Interviewer: The target is the PTS sugar transporter subunit IIA from Lactobacillaceae, and the binder is a 63-residue minibinder. What are the two sequences?

Designer: Here they are, target first.

Target: MIKYVIASHSGFAQGMRATLNFLTNNLKQITAITAYDDSQATDLNIDDLQELFTNLEPDDKIIFMTDINTGSVSQKIVPLILNRKNSFLITGVNIPVALSILLMDEKSVTQESLNTLVTDQEAAPKLVNLNDLLIDDPDDE

Starting binder: SDFTPEQLVDVLEKISKYGGMISMLNLMIDHARELIKNTSGEIRRRARRLLRILIRRRRRLQR

A model of the two together, with the target as the first chain:
Amino acid sequence: MIKYVIASHSGFAQGMRATLNFLTNNLKQITAITAYDDSQATDLNIDDLQELFTNLEPDDKIIFMTDINTGSVSQKIVPLILNRKNSFLITGVNIPVALSILLMDEKSVTQESLNTLVTDQEAAPKLVNLNDLLIDDPDDE
Amino acid sequence: SDFTPEQLVDVLEKISKYGGMISMLNLMIDHARELIKNTSGEIRRRARRLLRILIRRRRRLQR
Repeated sequence: MIKYVIASHSGFAQGMRATLNFLTNNLKQITAITAYDDSQATDLNIDDLQELFTNLEPDDKIIFMTDINTGSVSQKIVPLILNRKNSFLITGVNIPVALSILLMDEKSVTQESLNTLVTDQEAAPKLVNLNDLLIDDPDDE
Repeated sequence: SDFTPEQLVDVLEKISKYGGMISMLNLMIDHARELIKNTSGEIRRRARRLLRILIRRRRRLQR
């Protein structure tokens, strides 16, 4: 079994889940967790995080996807997975990356395969060169 | 694993309108090839049509 978790400080996780649910016809189970940052305490619901691990079989996988690299959300997740096999953390996630992760077969999910996926040149945002759009599109269908 | 063949071809057809990453196209191409291999009838025909579209798009991105 593979679990998909999106965690963020605000509505990013819910928006990502809604978009991915649309694209996958609601056929993937995605957990969305919103964390709050306050000046005195962690606002991430620790019971929700611990619950994710309580029903895992030894070969089960869990993939965490967060909105911001090195943000407080990812900093709360790292200690929970640091010494666990089959637990993965991807920060700065976007729709193309998350969607590709949802399409992977469970057995194919490894640190190496996830690294290949996130380092794909097309995973990053692209700045459109508007001068190129002034030329006719030869493959227009 | 979570998809029946019909569910998988439906999802791949929808996603093909939005996807552009080489890695994602490779995953989708692999799924389409498995559908062609493991199904028949209309699902196989849809998977073959989808495969042609995906290979063409991958070729464009590799230029």

Every structure and every binding outcome we discuss is computed from models, not measured at the bench.

Interviewer: The first round pairs V11D with H31I. How does it fare?

Designer: It is expected to be a far weaker binder, so the parent stays as it is. In the parent, Val11 on helix 1 rests against the target's Thr24 and Asn25, and the side chain of His31 on helix 2 hydrogen-bonds to the backbone of the target's Leu103. The variant has no reliably modelled pose, so its new contacts can't be read. One likely factor is that Ile31 has no polar group to replace the histidine's hydrogen bond, but the round doesn't separate the two substitutions.

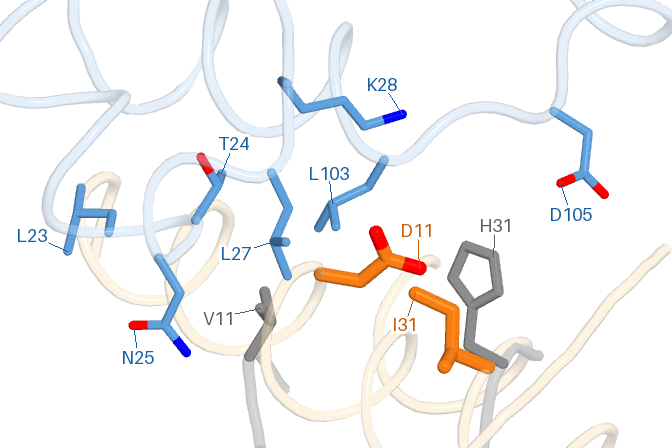
V11D and H31I, with the old side chains in gray, the new ones in orange and target residues including Thr24, Asn25 and Leu103 in blue. Throughout, dashed lines are the polar contacts of just the one model drawn; the text counts only contacts that most of the models share.

Interviewer: Next come F3M, Q7I and H31M together. What happens?

Designer: The calculation disfavors the trio, and the parent is kept. Phe3, in the loop before helix 1, lies on the target's Leu27 and Lys28; Gln7 on helix 1 also touches Leu27; His31 holds the Leu103 backbone. Again the variant's placement is too uncertain to compare contacts. Methionine can't make the histidine's side-chain hydrogen bond, which may contribute, though any of the three could be responsible.

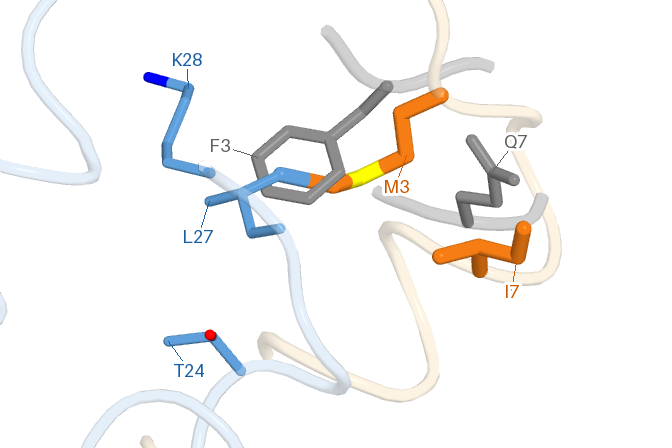
F3M and Q7I near the target's Thr24, Leu27 and Lys28.

Interviewer: Then L27I on helix 2 is joined by L61K on helix 3.

Designer: That pair is predicted to bind better, and both substitutions carry forward into a new parent. Leu27 sits against the target's Ser100 and Met104; Ile27 keeps Ser100 and touches Leu103 instead of Met104. Leu61 has no lasting contact, whereas Lys61 forms a salt bridge with the target's Glu122. That pairing of opposite charges is a plausible source of the gain, but the swap at 27 can't be ruled out.

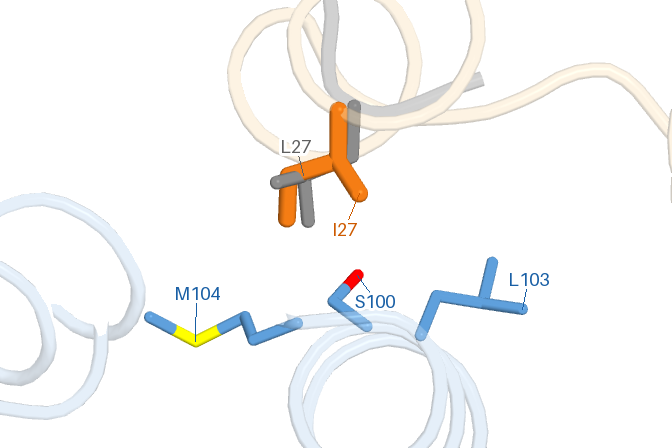
L27I near the target's Ser100, Leu103 and Met104.

Interviewer: What about M21W plus R57K?

Designer: The calculation finds essentially no difference, so the parent stands. Met21, in the loop between helices 1 and 2, covers the target's Pro96, Val97, Leu117, Asp120, Glu122 and Ala123. Trp21 keeps only Pro96 and Glu122 from that set, while adding a hydrogen bond to Ser100. Perhaps the new bond offsets the lost packing. Position 57, on helix 3, has no steady target contact with either residue.

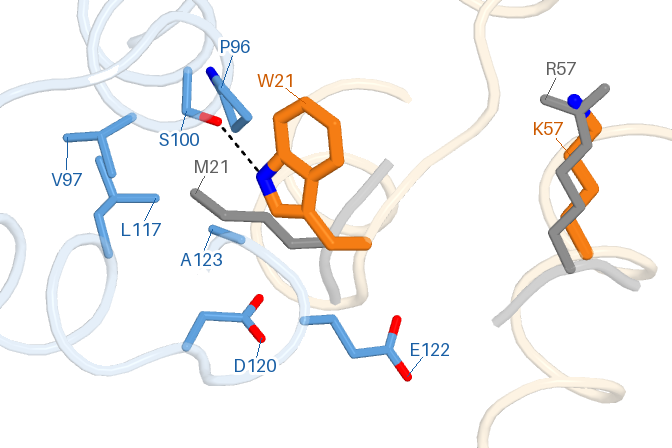
M21W and R57K, with target residues including Pro96, Ser100 and Glu122.

Interviewer: Now V11Y is combined with M21Y.

Designer: This double change is predicted to bind far worse and is dropped. Val11 gives up its place beside the target's Thr24 and Asn25, and Met21 its broad contact around Pro96 and Glu122, but no trustworthy pose shows what replaces them. Tyrosine is much bulkier than valine, so crowding at 11 is one possibility; the round can't say which position matters more.

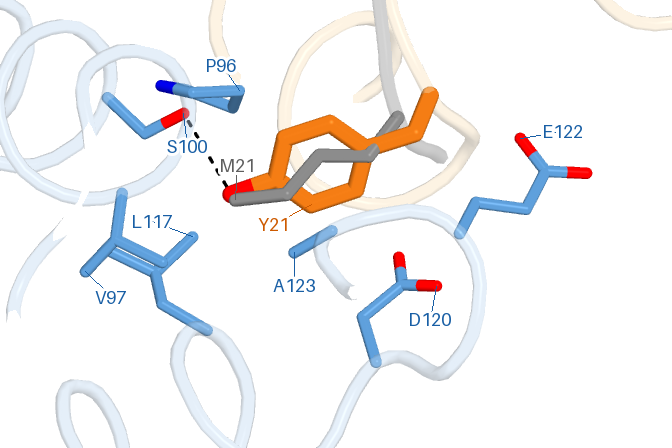
M21Y near target residues including Pro96, Leu117, Asp120 and Glu122.

Interviewer: M28F is a single substitution on helix 2. Does it help?

Designer: No, it is expected to be a weaker binder, and Met28 stays. Met28 only grazes the target's Leu103, while Phe28 rests firmly against it. More contact, then, comes with a poorer prediction. Phenylalanine's rigid ring may fit less comfortably than methionine's flexible chain, but the listed contacts don't show a cost.

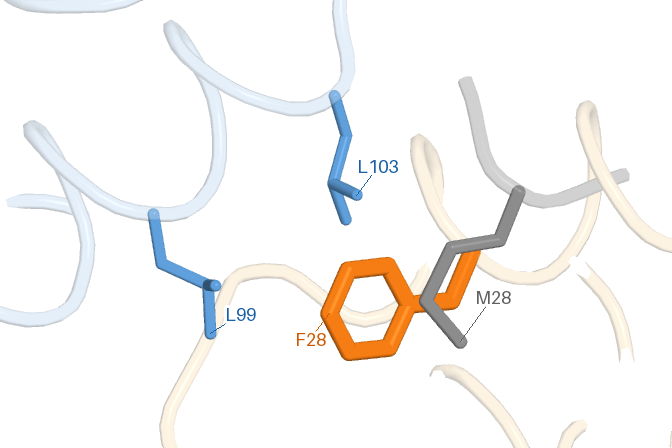
M28F beside the target's Leu99 and Leu103.

Interviewer: S1Y changes the very first residue. How does that turn out?

Designer: It is disfavored by the calculation, and the parent keeps Ser1. Serine makes only a slight touch on the target's Asp105, and the tyrosine has no lasting contact at all. The larger aromatic side chain apparently finds nothing to rest on, though losing so faint a touch hardly accounts for the result.

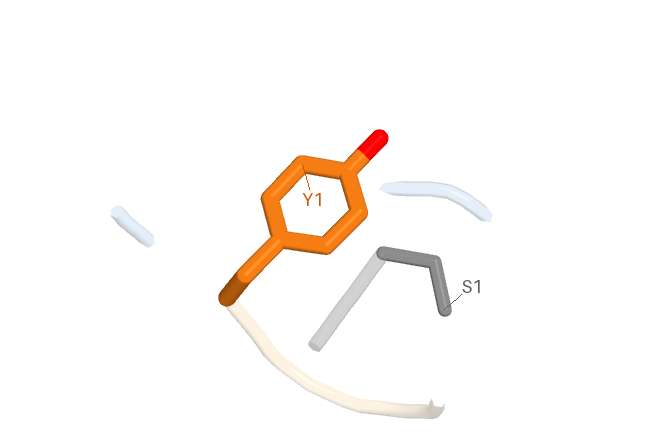
S1Y at the start of the binder, with no target residue close enough to be drawn.

Interviewer: The next round groups F3L, D10H and R60Q.

Designer: The group is predicted to bind far worse, so none of it is kept. Phe3 covers the target's Leu27 and Lys28, but Leu3 reaches only Leu27. Position 10, on helix 1, grazes Asn25 before and after, and position 60, on helix 3, has no steady contact either way. Elsewhere, Gln7 loses Leu27 and Ser23 loses its packing on Asp120, while Met24 gains Leu103. The smaller, non-aromatic leucine may cover this patch less well, but the substitutions aren't tested apart.

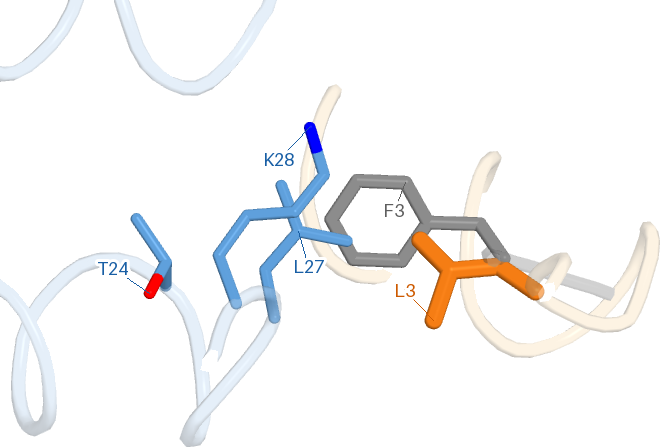
F3L near the target's Thr24, Leu27 and Lys28.

Interviewer: I15L, S23E and H31I come next. What does the model say?

Designer: A far weaker binder is expected, and the parent remains. Ile15 on helix 1 nestles against the target's Leu99 and Leu103. Ser23, on helix 2, hydrogen-bonds to Asp120 through both its backbone and its side chain. His31 again holds the Leu103 backbone. The variant's pose is unreliable, but S23E would put a negative charge where the parent meets a negatively charged aspartate, so repulsion is a reasonable suspect among the three.

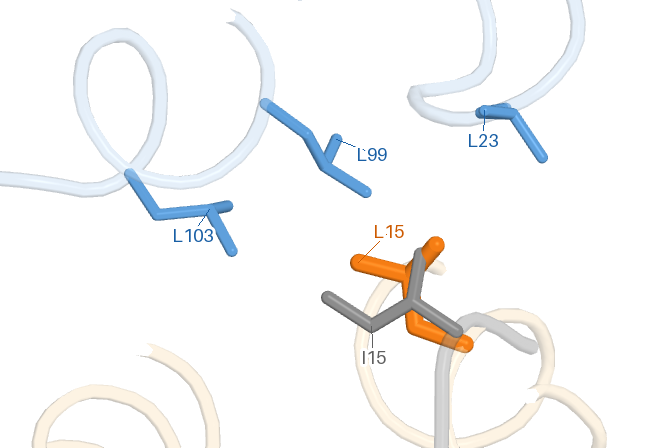
I15L near the target's Leu23, Leu99 and Leu103.

Interviewer: And Q7G with M21F and R56F?

Designer: That combination is predicted to bind worse, leaving the parent unchanged. Gln7 packs on the target's Leu27, which Gly7 merely grazes, as expected for a residue with no side chain. Phe21 retains most of methionine's contacts, losing only Val97. Position 56, on helix 3, has no steady target contact before or after. The loss at 7 may matter, but the blame can't be assigned.

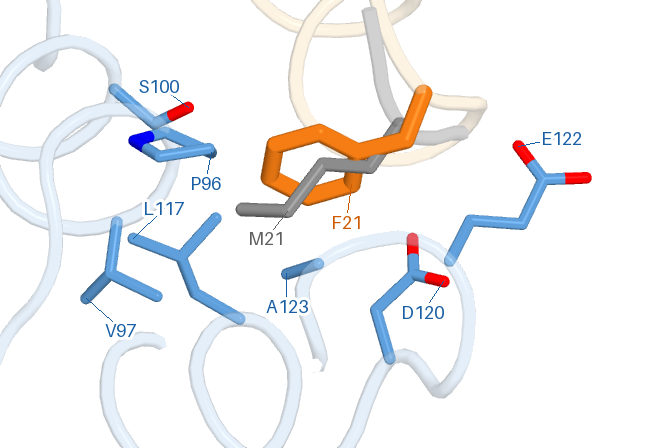
M21F near target residues including Pro96, Leu117, Glu122 and Ala123.

Interviewer: M21P is tried alone. Where does that lead?

Designer: To a better predicted binder and a new parent, now carrying Pro21. The proline touches fewer target residues than Met21 did, keeping Pro96, Glu122 and Ala123 but losing Val97, Leu117 and Asp120. At the same time, Asp2 gains a salt bridge with the target's Lys28. Proline's rigidity may suit this loop, an inference that looks beyond the contact count.

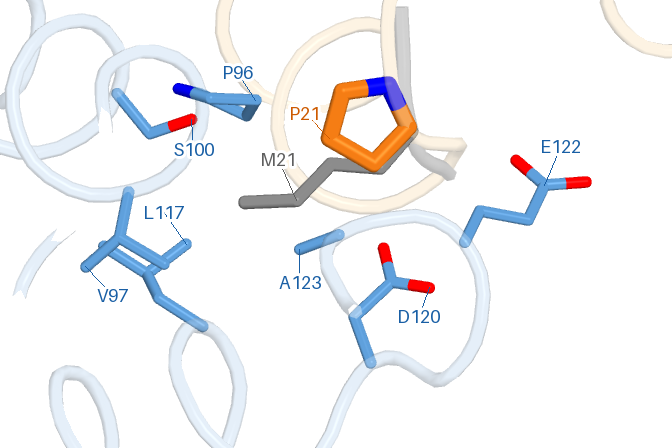
M21P near target residues including Pro96, Glu122 and Ala123.

Interviewer: What do V9I, D10N and I55E do together?

Designer: The calculation favors them, and all three join the parent. The contacts don't explain why: position 9 on helix 1 and position 55 on helix 3 have no steady target contact before or after, and position 10 grazes Asn25 as either aspartate or asparagine. Any benefit may lie within the binder itself, but that is a guess.

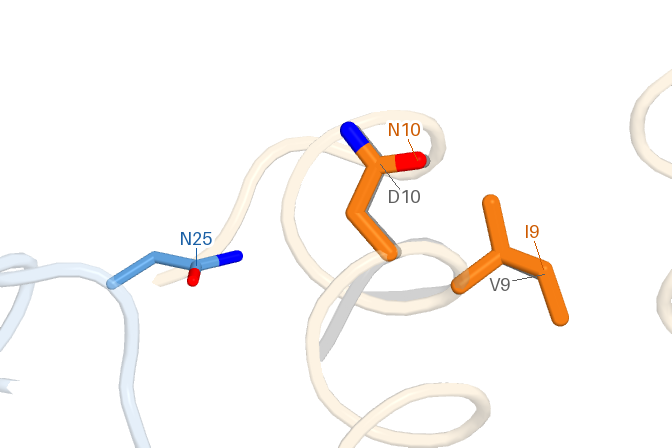
V9I and D10N near the target's Asn25.

Interviewer: T4D and G20L, both in loops, follow.

Designer: The pair is expected to be a stronger binder, and both substitutions are carried forward. Neither explains it directly: position 4 has no steady target contact, and position 20 only grazes Glu122 throughout. The shifts are at neighbors. Asp2 exchanges its salt bridge with Lys28 for packing and a backbone hydrogen bond at Asp105, despite the like charges there, and Pro21 loses Pro96. Whether those shifts cause the gain is unclear.

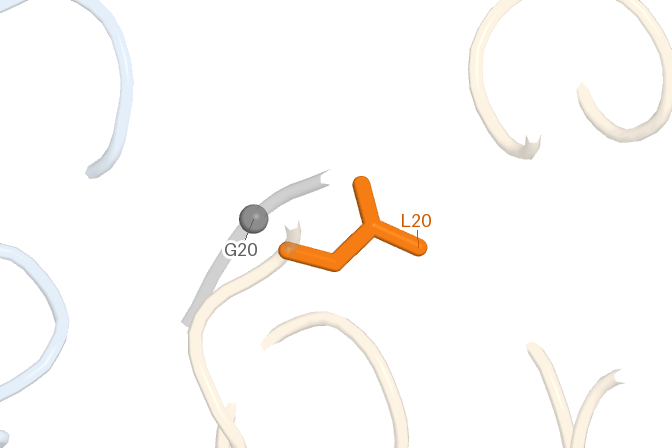
G20L in its loop, with no target residue close enough to be drawn.

Interviewer: D2N then removes the charge at position 2. What is the effect?

Designer: It is predicted to bind worse, so Asp2 stays. In the parent, Asp2 hydrogen-bonds through its backbone to the target's Asp105 and through its side chain to the backbone of Glu106. Asn2 only grazes Glu106, and Phe3 loses Met104 as well. One might expect relief from taking a negative charge away from two acidic residues, but the lost hydrogen bonds seem to outweigh it.

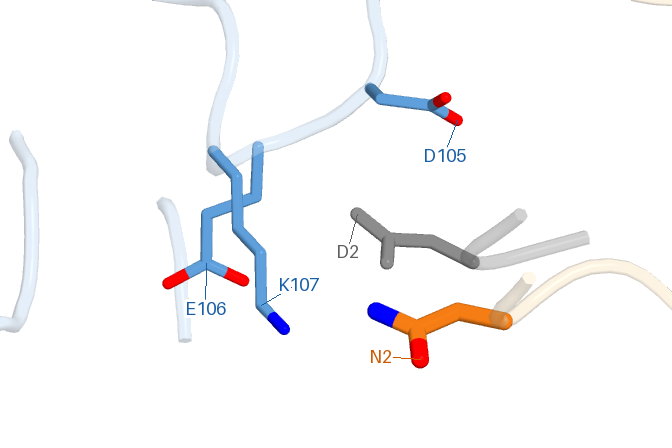
D2N near the target's Asp105, Glu106 and Lys107.

Interviewer: How does P21G plus E34D do?

Designer: Far worse, by the prediction, and the parent is retained. Pro21 packs on the target's Glu122 and Ala123; Gly21 just brushes Glu122. Nearby, Ile22 loses its backbone hydrogen bond to Asp120, Ser23 loses Leu117 and Met24 loses Pro96. On helix 2, position 34 keeps its negative charge near Asp105 either way. Glycine's small size and flexibility may loosen this loop, though E34D isn't separately cleared.

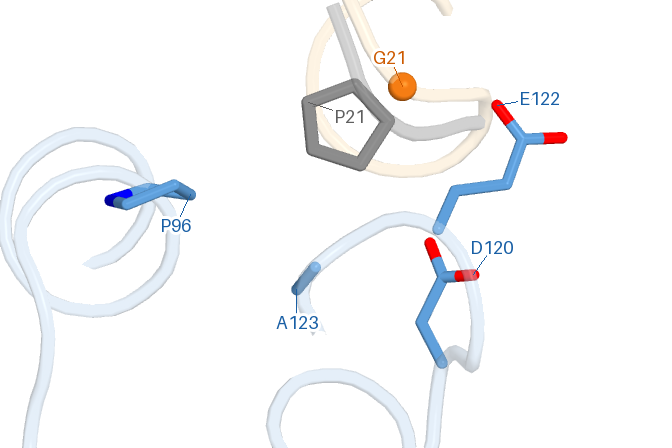
P21G near the target's Pro96, Asp120, Glu122 and Ala123.

Interviewer: S1K and D2K place two positive charges near acidic target residues.

Designer: Even so, the pair is expected to be a much weaker binder, and it is rejected. Lys1 only grazes Met1 and Glu106 of the target, and Lys2 has no steady contact, so Asp2's hydrogen bonds disappear. Phe3 also loses Leu103 and Met104. Opposite charge alone evidently doesn't secure a contact here, at least in the model.

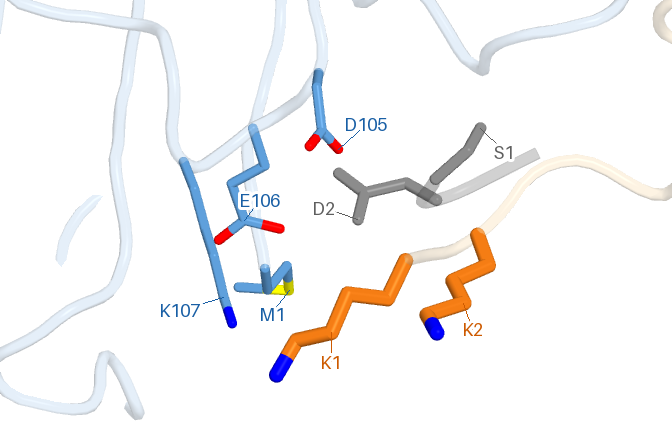
S1K and D2K near the target's Met1, Asp105, Glu106 and Lys107.

Interviewer: And L20Q with M24I?

Designer: This one is strongly disfavored by the calculation, and the parent holds. Gln20 loses leucine's light touch on the target's Glu122. On helix 2, Ile24 keeps Pro96 and Leu99 but misses Ser100, which the longer methionine reaches. Val11 also loses Asn25, and Ile22 loses its backbone hydrogen bonds to Asp120 and Glu122. The shorter side chain at 24 may contribute, but the two substitutions are not separated.

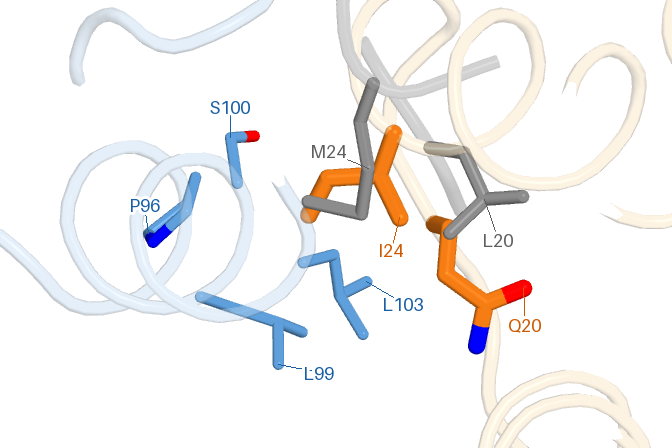
L20Q and M24I near the target's Pro96, Leu99, Ser100 and Leu103.

Interviewer: Which design is the overall best, then?

Designer: The parent as it now stands, with L27I, L61K, M21P, V9I, D10N, I55E, T4D and G20L. It is predicted to bind far better than the starting design.

Final binder: SDFDPEQLINVLEKISKYGLPISMLNIMIDHARELIKNTSGEIRRRARRLLRILERRRRRKQR

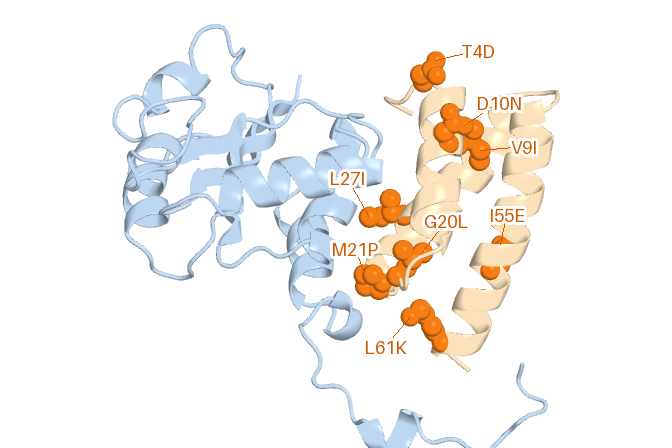
The whole final complex, with the target in pale blue, the binder in pale orange and the side chains that differ from the start as orange spheres.

Interviewer: What does this target want from a binder?

Designer: The predictions favor a greasy center with well-placed polar contacts around it. Ile15, Met24 and Ile27 meet the target's Leu99, Ser100 and Leu103, while Phe3 covers Leu27, Lys28, Leu103 and Met104. Medium-sized hydrophobic residues serve the first group and an aromatic ring the second, though the alternatives at 3, 15 and 24 fail only in company.

Around that center, Lys14 bonds to the Phe22 backbone and Asn25, Ser23 to Asp120, and His31 to the Leu103 backbone. Small polar serine and hydrogen-bonding histidine look worth keeping, but their replacements, too, are never tested alone. Lys61 offers a positive charge to Glu122.

The clearest lessons come from single substitutions. At 21, proline is favored over methionine; tryptophan is about even with methionine, while tyrosine, phenylalanine and glycine appear only in losing combinations. At 2, keep aspartate rather than asparagine, despite the acidic neighbors. Avoid phenylalanine at 28 and tyrosine at 1. More broadly, neither added bulk nor an attractive charge is predicted to help unless it suits its exact position.